User: I'm looking at a pyridoxamine 5'-phosphate oxidase family protein from Tsukamurella and an 80-residue minibinder designed against it. What surface does the binder cover? The two sequences are below.
Target, possibly one domain of the full protein: MREEVKMLGSTDTKTLTSDQAWIQLAAENLGRLITSTEDGDVEIFPINYIRLSDVIMLRTESGTKLSTIATFPTVIFEVDHQDLENRSAWSVVVHATAHIVSNDWARRLASSCGLHPIAAPYGRDIVVLTPSSLSGRTFGTDRAQTGRPHPDDTSETDTKGQTLS
Starting binder: MNIEGMSAKELMELLKEFFKSYGSEKYGKEFKEFKEIFKEFEAEHQDEEDEAERKFQLKILAMMMEKMWERIMEEEKKKR

Backbone model:
């Protein structure tokens, strides 16, 4: 019997439900905002975010990002995370409409909600993404990492090592 | 708390009730900014402005209040 890359490909790809995608989004604070420009180009911005219930709140500097969003508010937002020790990862892609919130109250409260600007202490502007769809995926060797109790007791694993050589 | 179907008036009443219930001095710093902002919202409601925009802003404010509350409760669980 030929050994397939199936052993190395024991990594499963699973689709997250909407609720699972939202849970993962709540666990991170850095994502990528993808916008369209008037010239038909695509721009990508790393950006801090938080989850607020069923919307995403971003904080960014003024300027080109805001004018692009104001002109083309249909955006994509992406977040991922890798756990290299457990050989797992997830990603979530969000299609959304962006709304700029120019009011001082949003800037004043953002830090209390855990939303901090990436680079400048004067990240002034708040953008709210209202999702139209979420698509999430998870990757990893889920059964080997989480399903193992303390395997200190069994010595029966030598049989498995025999099949790998 | 389900805010998705609420009118702007209902959202205002929800926020008023929340600050009456939880605006204690033990959480005073975190809620002081929300109290000040809520007073500004009440004053602005006197003007004739875009109801859809005001409702959107009130929904965001309510969601931020919920997020701040979640963070407070998480911090209390972490204390020894």
């Amino acid at each position: 019997m030929r050994e397939e890359v199936k052993m190395l490909g024991s990594t499963d790809t699973k689709t997250l439900t909407s609720d699972q995608a939202w849970i993962q989004l709540a666990a991170e604070n850095l994502g990528r905002l993808i916008t369209s420009t008037e010239d038909g180009d695509v721009e990508i911005f790393p950006i801090n975010y938080i989850r607020l219930s069923d919307v995403i709140m971003l904080r960014t500097e003024s300027g080109t990002k805001l004018s692009t969003i104001a002109t083309f508010p249909t955006v994509i937002f992406e977040v991922d995370h890798q756990d290299l020790e457990n050989r797992s990862a997830w990603s979530v892609v969000v299609h959304a409409t962006a709304h700029i919130v120019s009011n001082d109250w949003a800037r004043r409260l953002a830090s209390s909600c855990g939303l901090h600007p990436i680079a400048a202490p004067y990240g002034r502007d708040i953008v709210v993404l209202t999702p139209s769809s979420l698509s999430g995926r998870t990757f990893g060797t889920d059964r080997a990492q989480t399903g193992r109790p303390h395997p200190d007791d069994t010595s029966e694993t030598d049989t498995k090592g025999q099949t790998l050589s | 708390m389900n805010i998705e179907g609420m009118s702007a008036k209902e959202l205002m009443e929800l926020l008023k009730e929340f600050f009456k219930s939880y605006g204690s001095e033990k959480y005073g710093k975190e809620f002081k900014e929300f109290k000040e902002i809520f007073k500004e919202f009440e004053a602005e409601h006197q003007d004739e402005e875009d109801e859809a925009e005001r409702k959107f802003q009130l929904k965001i404010l309510a969601m931020m209040m919920e997020k701040m509350w979640e963070r407070i409760m998480e911090e209390e669980k972490k204390k020894r």

Model: It covers a mostly greasy patch built around one target helix, which presents W105, R108, L109, S112 and C113. Beside that helix lie target strands offering L52, V55, M57, H99 and V128, and loops offering S53, D54 and N103. The binder lays two helices over this patch. On its helix 2, F34, I37 and F41 meet the target helix, and E40 forms a salt bridge with target R108. On its helix 3, F56, I60, L61, M63, M64, K67 and M68 supply most of the remaining contact, Q57 hydrogen-bonds to target N103, and R71 reaches the backbone of target S112. Structures and binding outcomes here are all computed, not measured, and any of them may be mistaken.

User: Start with helix 2 of the binder. How would binding shift if it took on E40->D + F41->I? One change shortens an acid, the other swaps an aromatic ring for a branched aliphatic chain.

Model: It would probably not shift, so the incumbent stays. In the model, D40 loses the salt bridge that E40 makes with target R108, while I41 still rests against target W105, as F41 does. Binder F56 also gains contact with target V101. Perhaps the shorter acid simply falls short of R108, at a cost too small to show in the prediction.

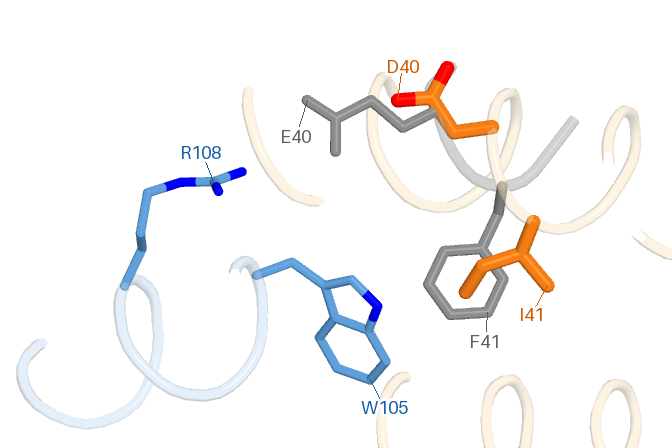
E40->D and F41->I on the binder, beside target W105 and R108, with old side chains in gray, new ones in orange and target residues in blue. Each close-up shows one of several predicted models, with close polar atoms joined by dashes; a bond that most other predictions lack is treated as absent in the text.

User: Is F34->H expected to increase the binder's affinity? F34 is on helix 2, against target L109.

Model: No; no change is expected, and the incumbent stays. H34 keeps the contact with target L109 and adds a hydrogen bond to target S112, and binder E44 picks up one to target N103. A plausible reading is that the new polar contacts only offset the loss of a greasier side chain.

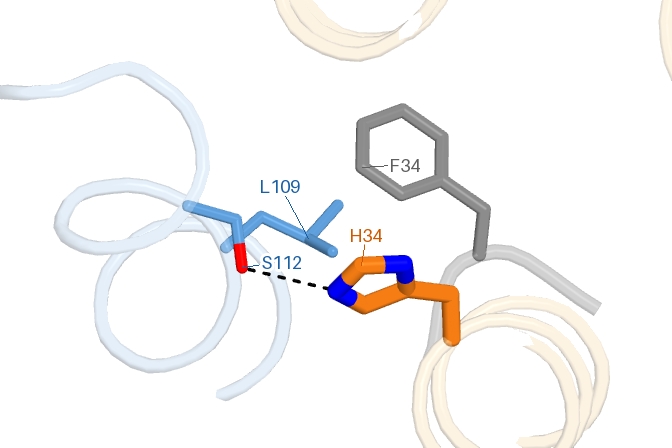
F34->H on the binder, beside target L109 and S112.

User: Would the L61->N variant be preferred over the incumbent? L61 sits on helix 3, facing target W105.

Model: No, the incumbent is predicted to bind better, and it stays. N61 still touches target W105, but it offers a polar amide where L61 offers a greasy chain, which probably suits that large aromatic surface less well. The hydrogen bond between binder Q57 and target N103 also disappears, though binder M64 gains contact with target A106.

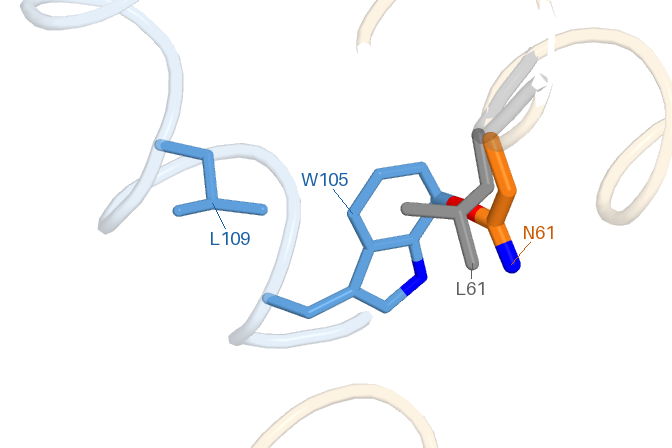
L61->N on the binder, beside target W105 and L109.

User: Classify the effect of E4->Y on affinity. E4 is in a loop of the binder, near the acidic target residue D54.

Model: Neutral, by prediction, so the incumbent stays. E4 places a negative charge close to another one on target D54. Y4 removes that clash of charges, hydrogen-bonds to D54 and rests against it. Yet binder M63 loses its contact with target V55, which may be part of why the local improvement doesn't register.

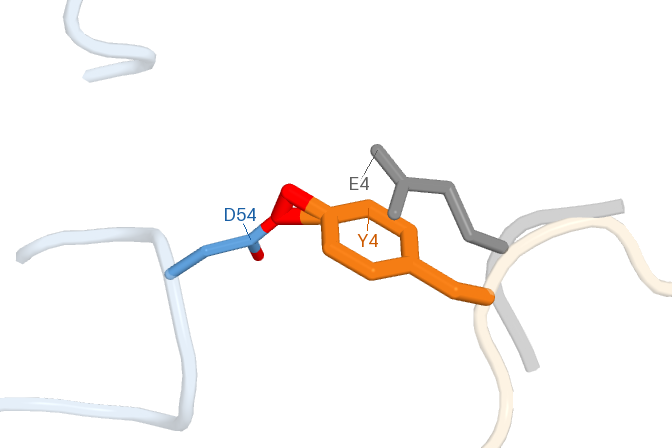
E4->Y on the binder, beside target D54.

User: How would binding shift with E40->R + F41->Q + K67->P? That reverses a charge and removes a ring on helix 2, and puts a proline into helix 3.

Model: It would likely weaken by a large margin, and the incumbent stays. The model finds no docked arrangement it can trust, so the new contacts can't be read. In the incumbent, E40 pairs with target R108, F41 covers target W105, and K67 lies along target L52 and C113. Proline commonly disrupts helices, and arginine would put a positive charge near R108, so either could contribute. The three changes come together, and nothing here separates them.

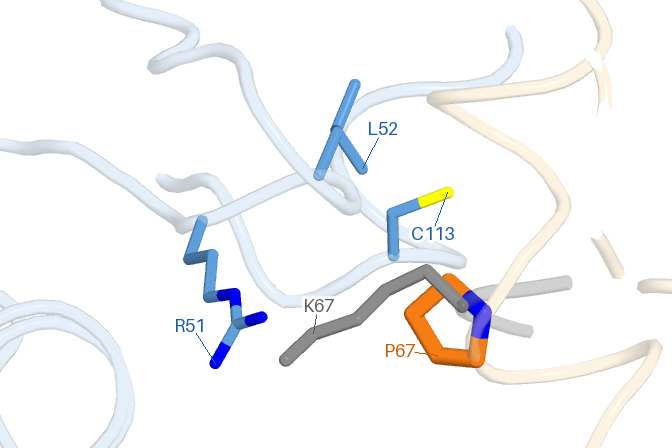
K67->P on the binder, laid onto the earlier design's pose, beside target R51, L52 and C113.

User: Is D47->K + L61->F + M64->F expected to increase affinity? Two of these put aromatic rings on helix 3, and the third reverses a charge on helix 2.

Model: Yes, an increase is expected, and this variant becomes the incumbent. F61 keeps the contact with target W105 and adds target L109. F64 gives up W105 but reaches target L52 and A110 while keeping M57, L109 and C113. K47, like D47 before it, makes no lasting contact with the target. Broader greasy coverage by the two rings is a reasonable explanation, but the gain belongs to the trio and can't be assigned to one change.

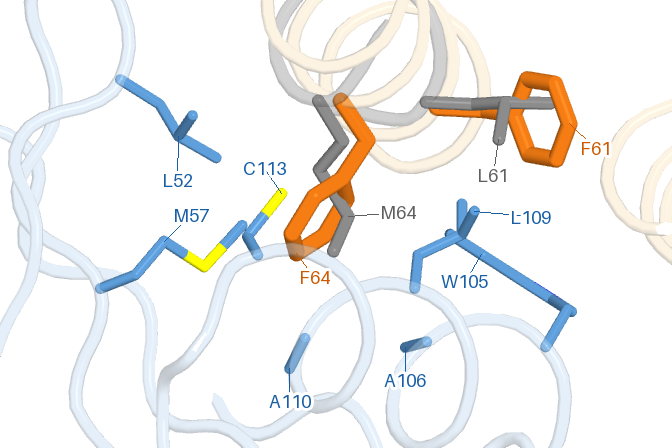
L61->F and M64->F on the binder, beside target L52, M57, W105, A106, L109, A110 and C113.

User: Would the I60->V + R71->D variant be preferred over this new incumbent? I60 touches target W105 and V128, and R71 hydrogen-bonds to the backbone of target S112.

Model: No; neither is predicted to bind better, so the incumbent stays. V60 keeps target W105 but loses V128, as might be expected of a slightly smaller side chain. D71 loses the hydrogen bond and finds no stable partner on the target. The contacts alone would suggest some harm, and they don't explain why none is predicted.

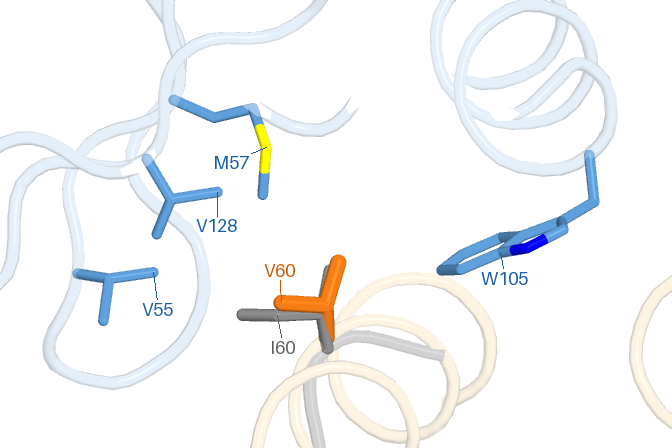
I60->V on the binder, beside target V55, M57, W105 and V128.

User: Classify F64->M + K67->V, which brings methionine back at position 64 and removes a charge at 67.

Model: Neutral, by prediction; the incumbent stays. M64 covers nearly the same target residues as F64 and adds A106. V67 still touches target L52 and C113, so the lysine's charge doesn't seem essential there. Binder I60 loses its contact with target W105, while E36 gains a salt bridge with target R108. Gains and losses probably balance.

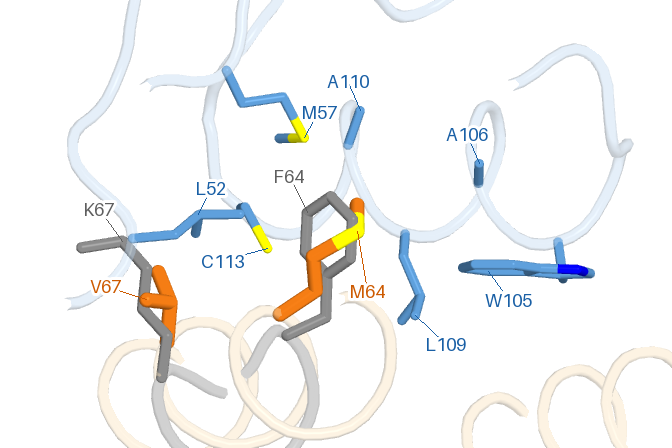
F64->M and K67->V on the binder, beside target L52, M57, W105, A106, L109, A110 and C113.

User: How would binding shift with E44->D + Q57->I? In the incumbent, both residues hydrogen-bond to target N103.

Model: It would likely weaken by a large margin, so the incumbent stays. D44 turns to target W105 instead of N103, and I57 only grazes N103. Both hydrogen bonds to that target residue are gone, and binder I60 loses W105 as well. Leaving a polar target residue without partners is a likely cost, though this pair doesn't show which change matters more.

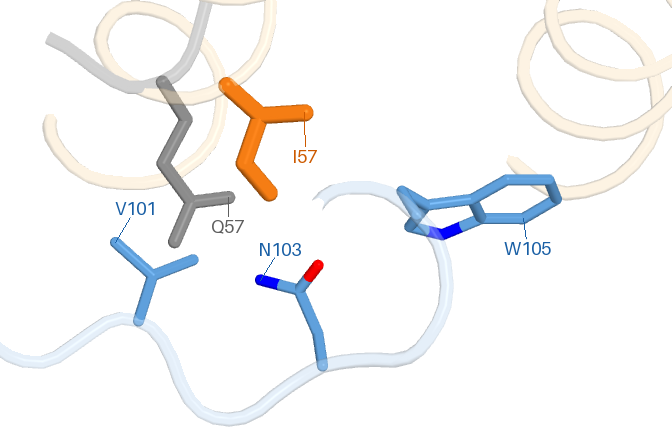
Q57->I on the binder, beside target V101, N103 and W105.

User: Is M68->A expected to increase affinity? M68 is on helix 3, against target S112 and C113.

Model: No; no change is expected, and the incumbent stays. The short A68 has only marginal contact with target S112 and C113. Binder R71 gains contact with C113, which may make up for part of what the methionine supplied.

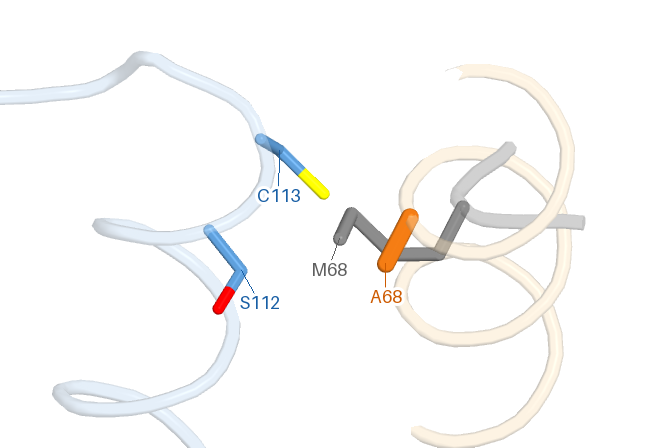
M68->A on the binder, beside target S112 and C113.

User: Would M68->I at that same position be preferred over the incumbent?

Model: Yes, it is predicted to bind better, and it becomes the incumbent. I68 keeps target S112 and C113 and adds L109, which binder M65 now touches too. This is a single change, so the predicted gain is its own. Isoleucine is probably large enough to fill space that alanine leaves open, and its branched shape may suit this spot better than methionine's.

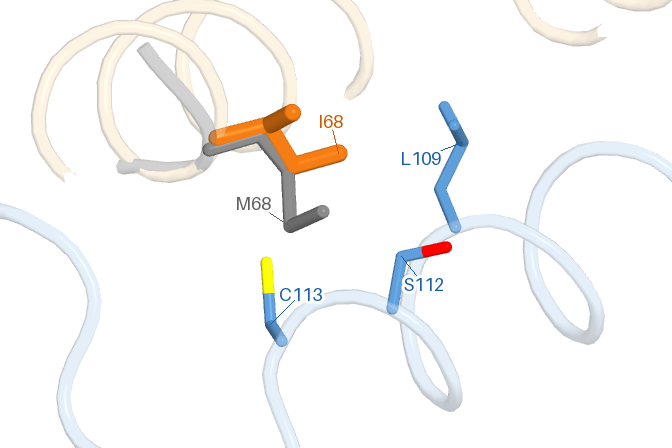
M68->I on the binder, beside target L109, S112 and C113.

User: Classify E40->D + Q57->I, which shortens the acid near target R108 and replaces the amide near target N103.

Model: Detrimental, by prediction; the incumbent stays. D40 keeps the salt bridge with target R108 here and is no longer crowded against the acidic target residue D104. I57 gains target V101 and keeps W105, but loses the hydrogen bond to N103. That missing polar partner is the likelier cause, although the pair alone can't prove it.

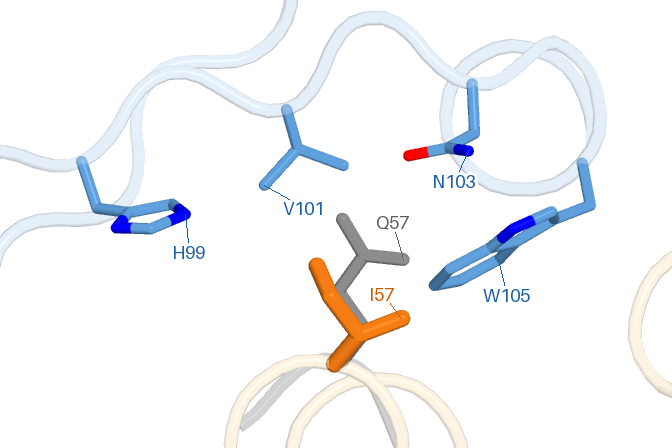
Q57->I on the binder, beside target H99, V101, N103 and W105.

User: Then how would binding shift with Q57->I alone?

Model: It would likely weaken by a large margin, so the incumbent stays. With nothing else altered, the predicted loss belongs to this change. I57 still touches target W105 but can't replace the hydrogen bond to N103. Binder I60 also loses target M57 and W105, and F34 loses S112, so the disturbance appears to spread beyond one residue.

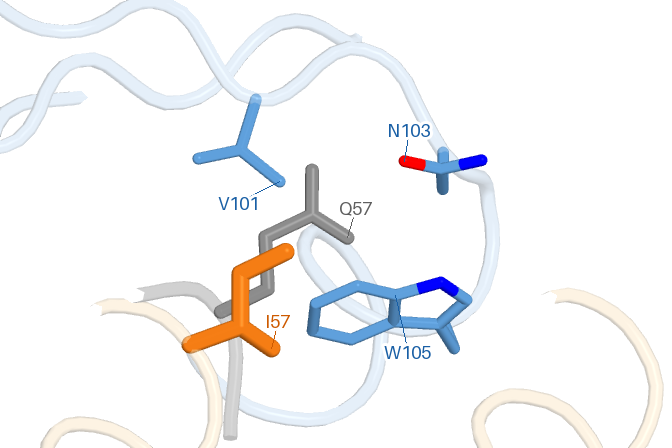
Q57->I as a single change on the binder, beside target V101, N103 and W105.

User: Is E33->Y + F64->L expected to increase affinity? E33 forms a salt bridge with target R108, and F64 lies across several greasy target residues.

Model: Yes, an increase is expected, and this variant becomes the incumbent. The contacts don't explain it. Y33 gives up the salt bridge and only skims target R108 and S112. L64 keeps target L52, M57 and L109 but drops W105, A110 and C113. The two changes arrive together, so neither can claim the gain.

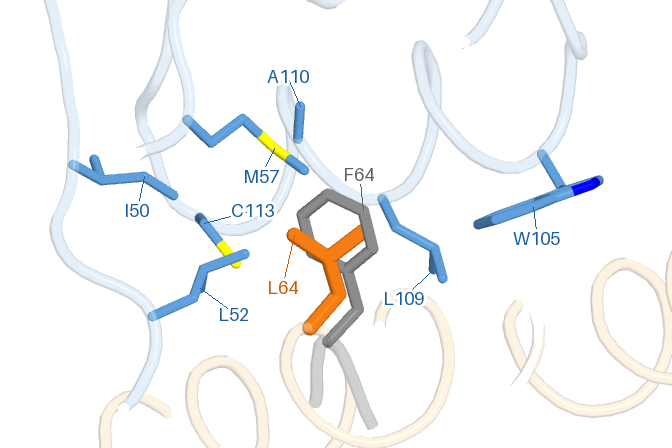
F64->L on the binder, beside target I50, L52, M57, W105, L109, A110 and C113.

User: Would F61->I be preferred over the incumbent? It replaces an aromatic ring with a branched aliphatic chain.

Model: No, the incumbent is predicted to bind better, and it stays. I61 touches the same target residues, W105 and L109, but the hydrogen bond from binder Q57 to target N103 is lost. The flat ring of F61 may simply cover W105 better than isoleucine can.

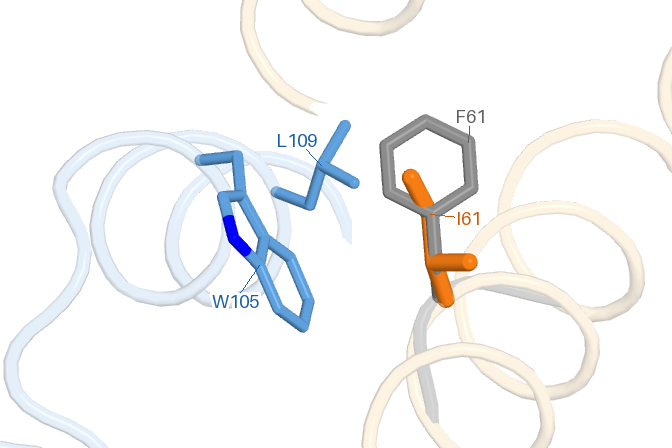
F61->I on the binder, beside target W105 and L109.

User: Which design stands as the best overall?

Model: The variant with E33->Y + F64->L does. Relative to the starting binder it carries E33->Y, D47->K, L61->F, M64->L and M68->I, and it is predicted to bind far better than that start.
Best design: MNIEGMSAKELMELLKEFFKSYGSEKYGKEFKYFKEIFKEFEAEHQKEEDEAERKFQLKIFAMLMEKIWERIMEEEKKKR

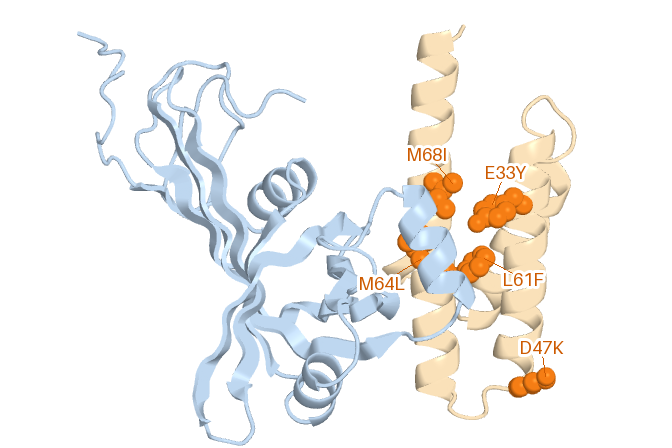
The whole final complex, with the target in pale blue, the binder in pale orange, and side chains that differ from the start as orange spheres.

User: So what does this target want from a binder?

Model: The predictions favor a greasy face on helix 3 with a few well-placed polar groups. Position 57 gives the clearest lesson: keep glutamine, which serves target N103 while touching W105, since isoleucine is predicted to hurt alone and in both pairs. Position 61 wants a large greasy side chain over target W105 and L109. Phenylalanine is favored over isoleucine, and asparagine fares worse than the original leucine. At 68, isoleucine is favored over methionine against target L109, S112 and C113, while alanine merely matches methionine.

Position 64 needs a greasy side chain for target L52, M57 and L109, but methionine, phenylalanine and leucine were only compared alongside other changes, so their order is open. On helix 2, an acid at 40 suits target R108, and aspartate looks tolerable there. F34 and F41 cover target L109 and W105, yet each seems to accept some substitution.

What to avoid is removing the polar partner of N103 or placing a small polar side chain against W105. Proline within helix 3 and a positive charge facing R108 are also poor bets, though they were seen only together, so that caution rests partly on general chemistry.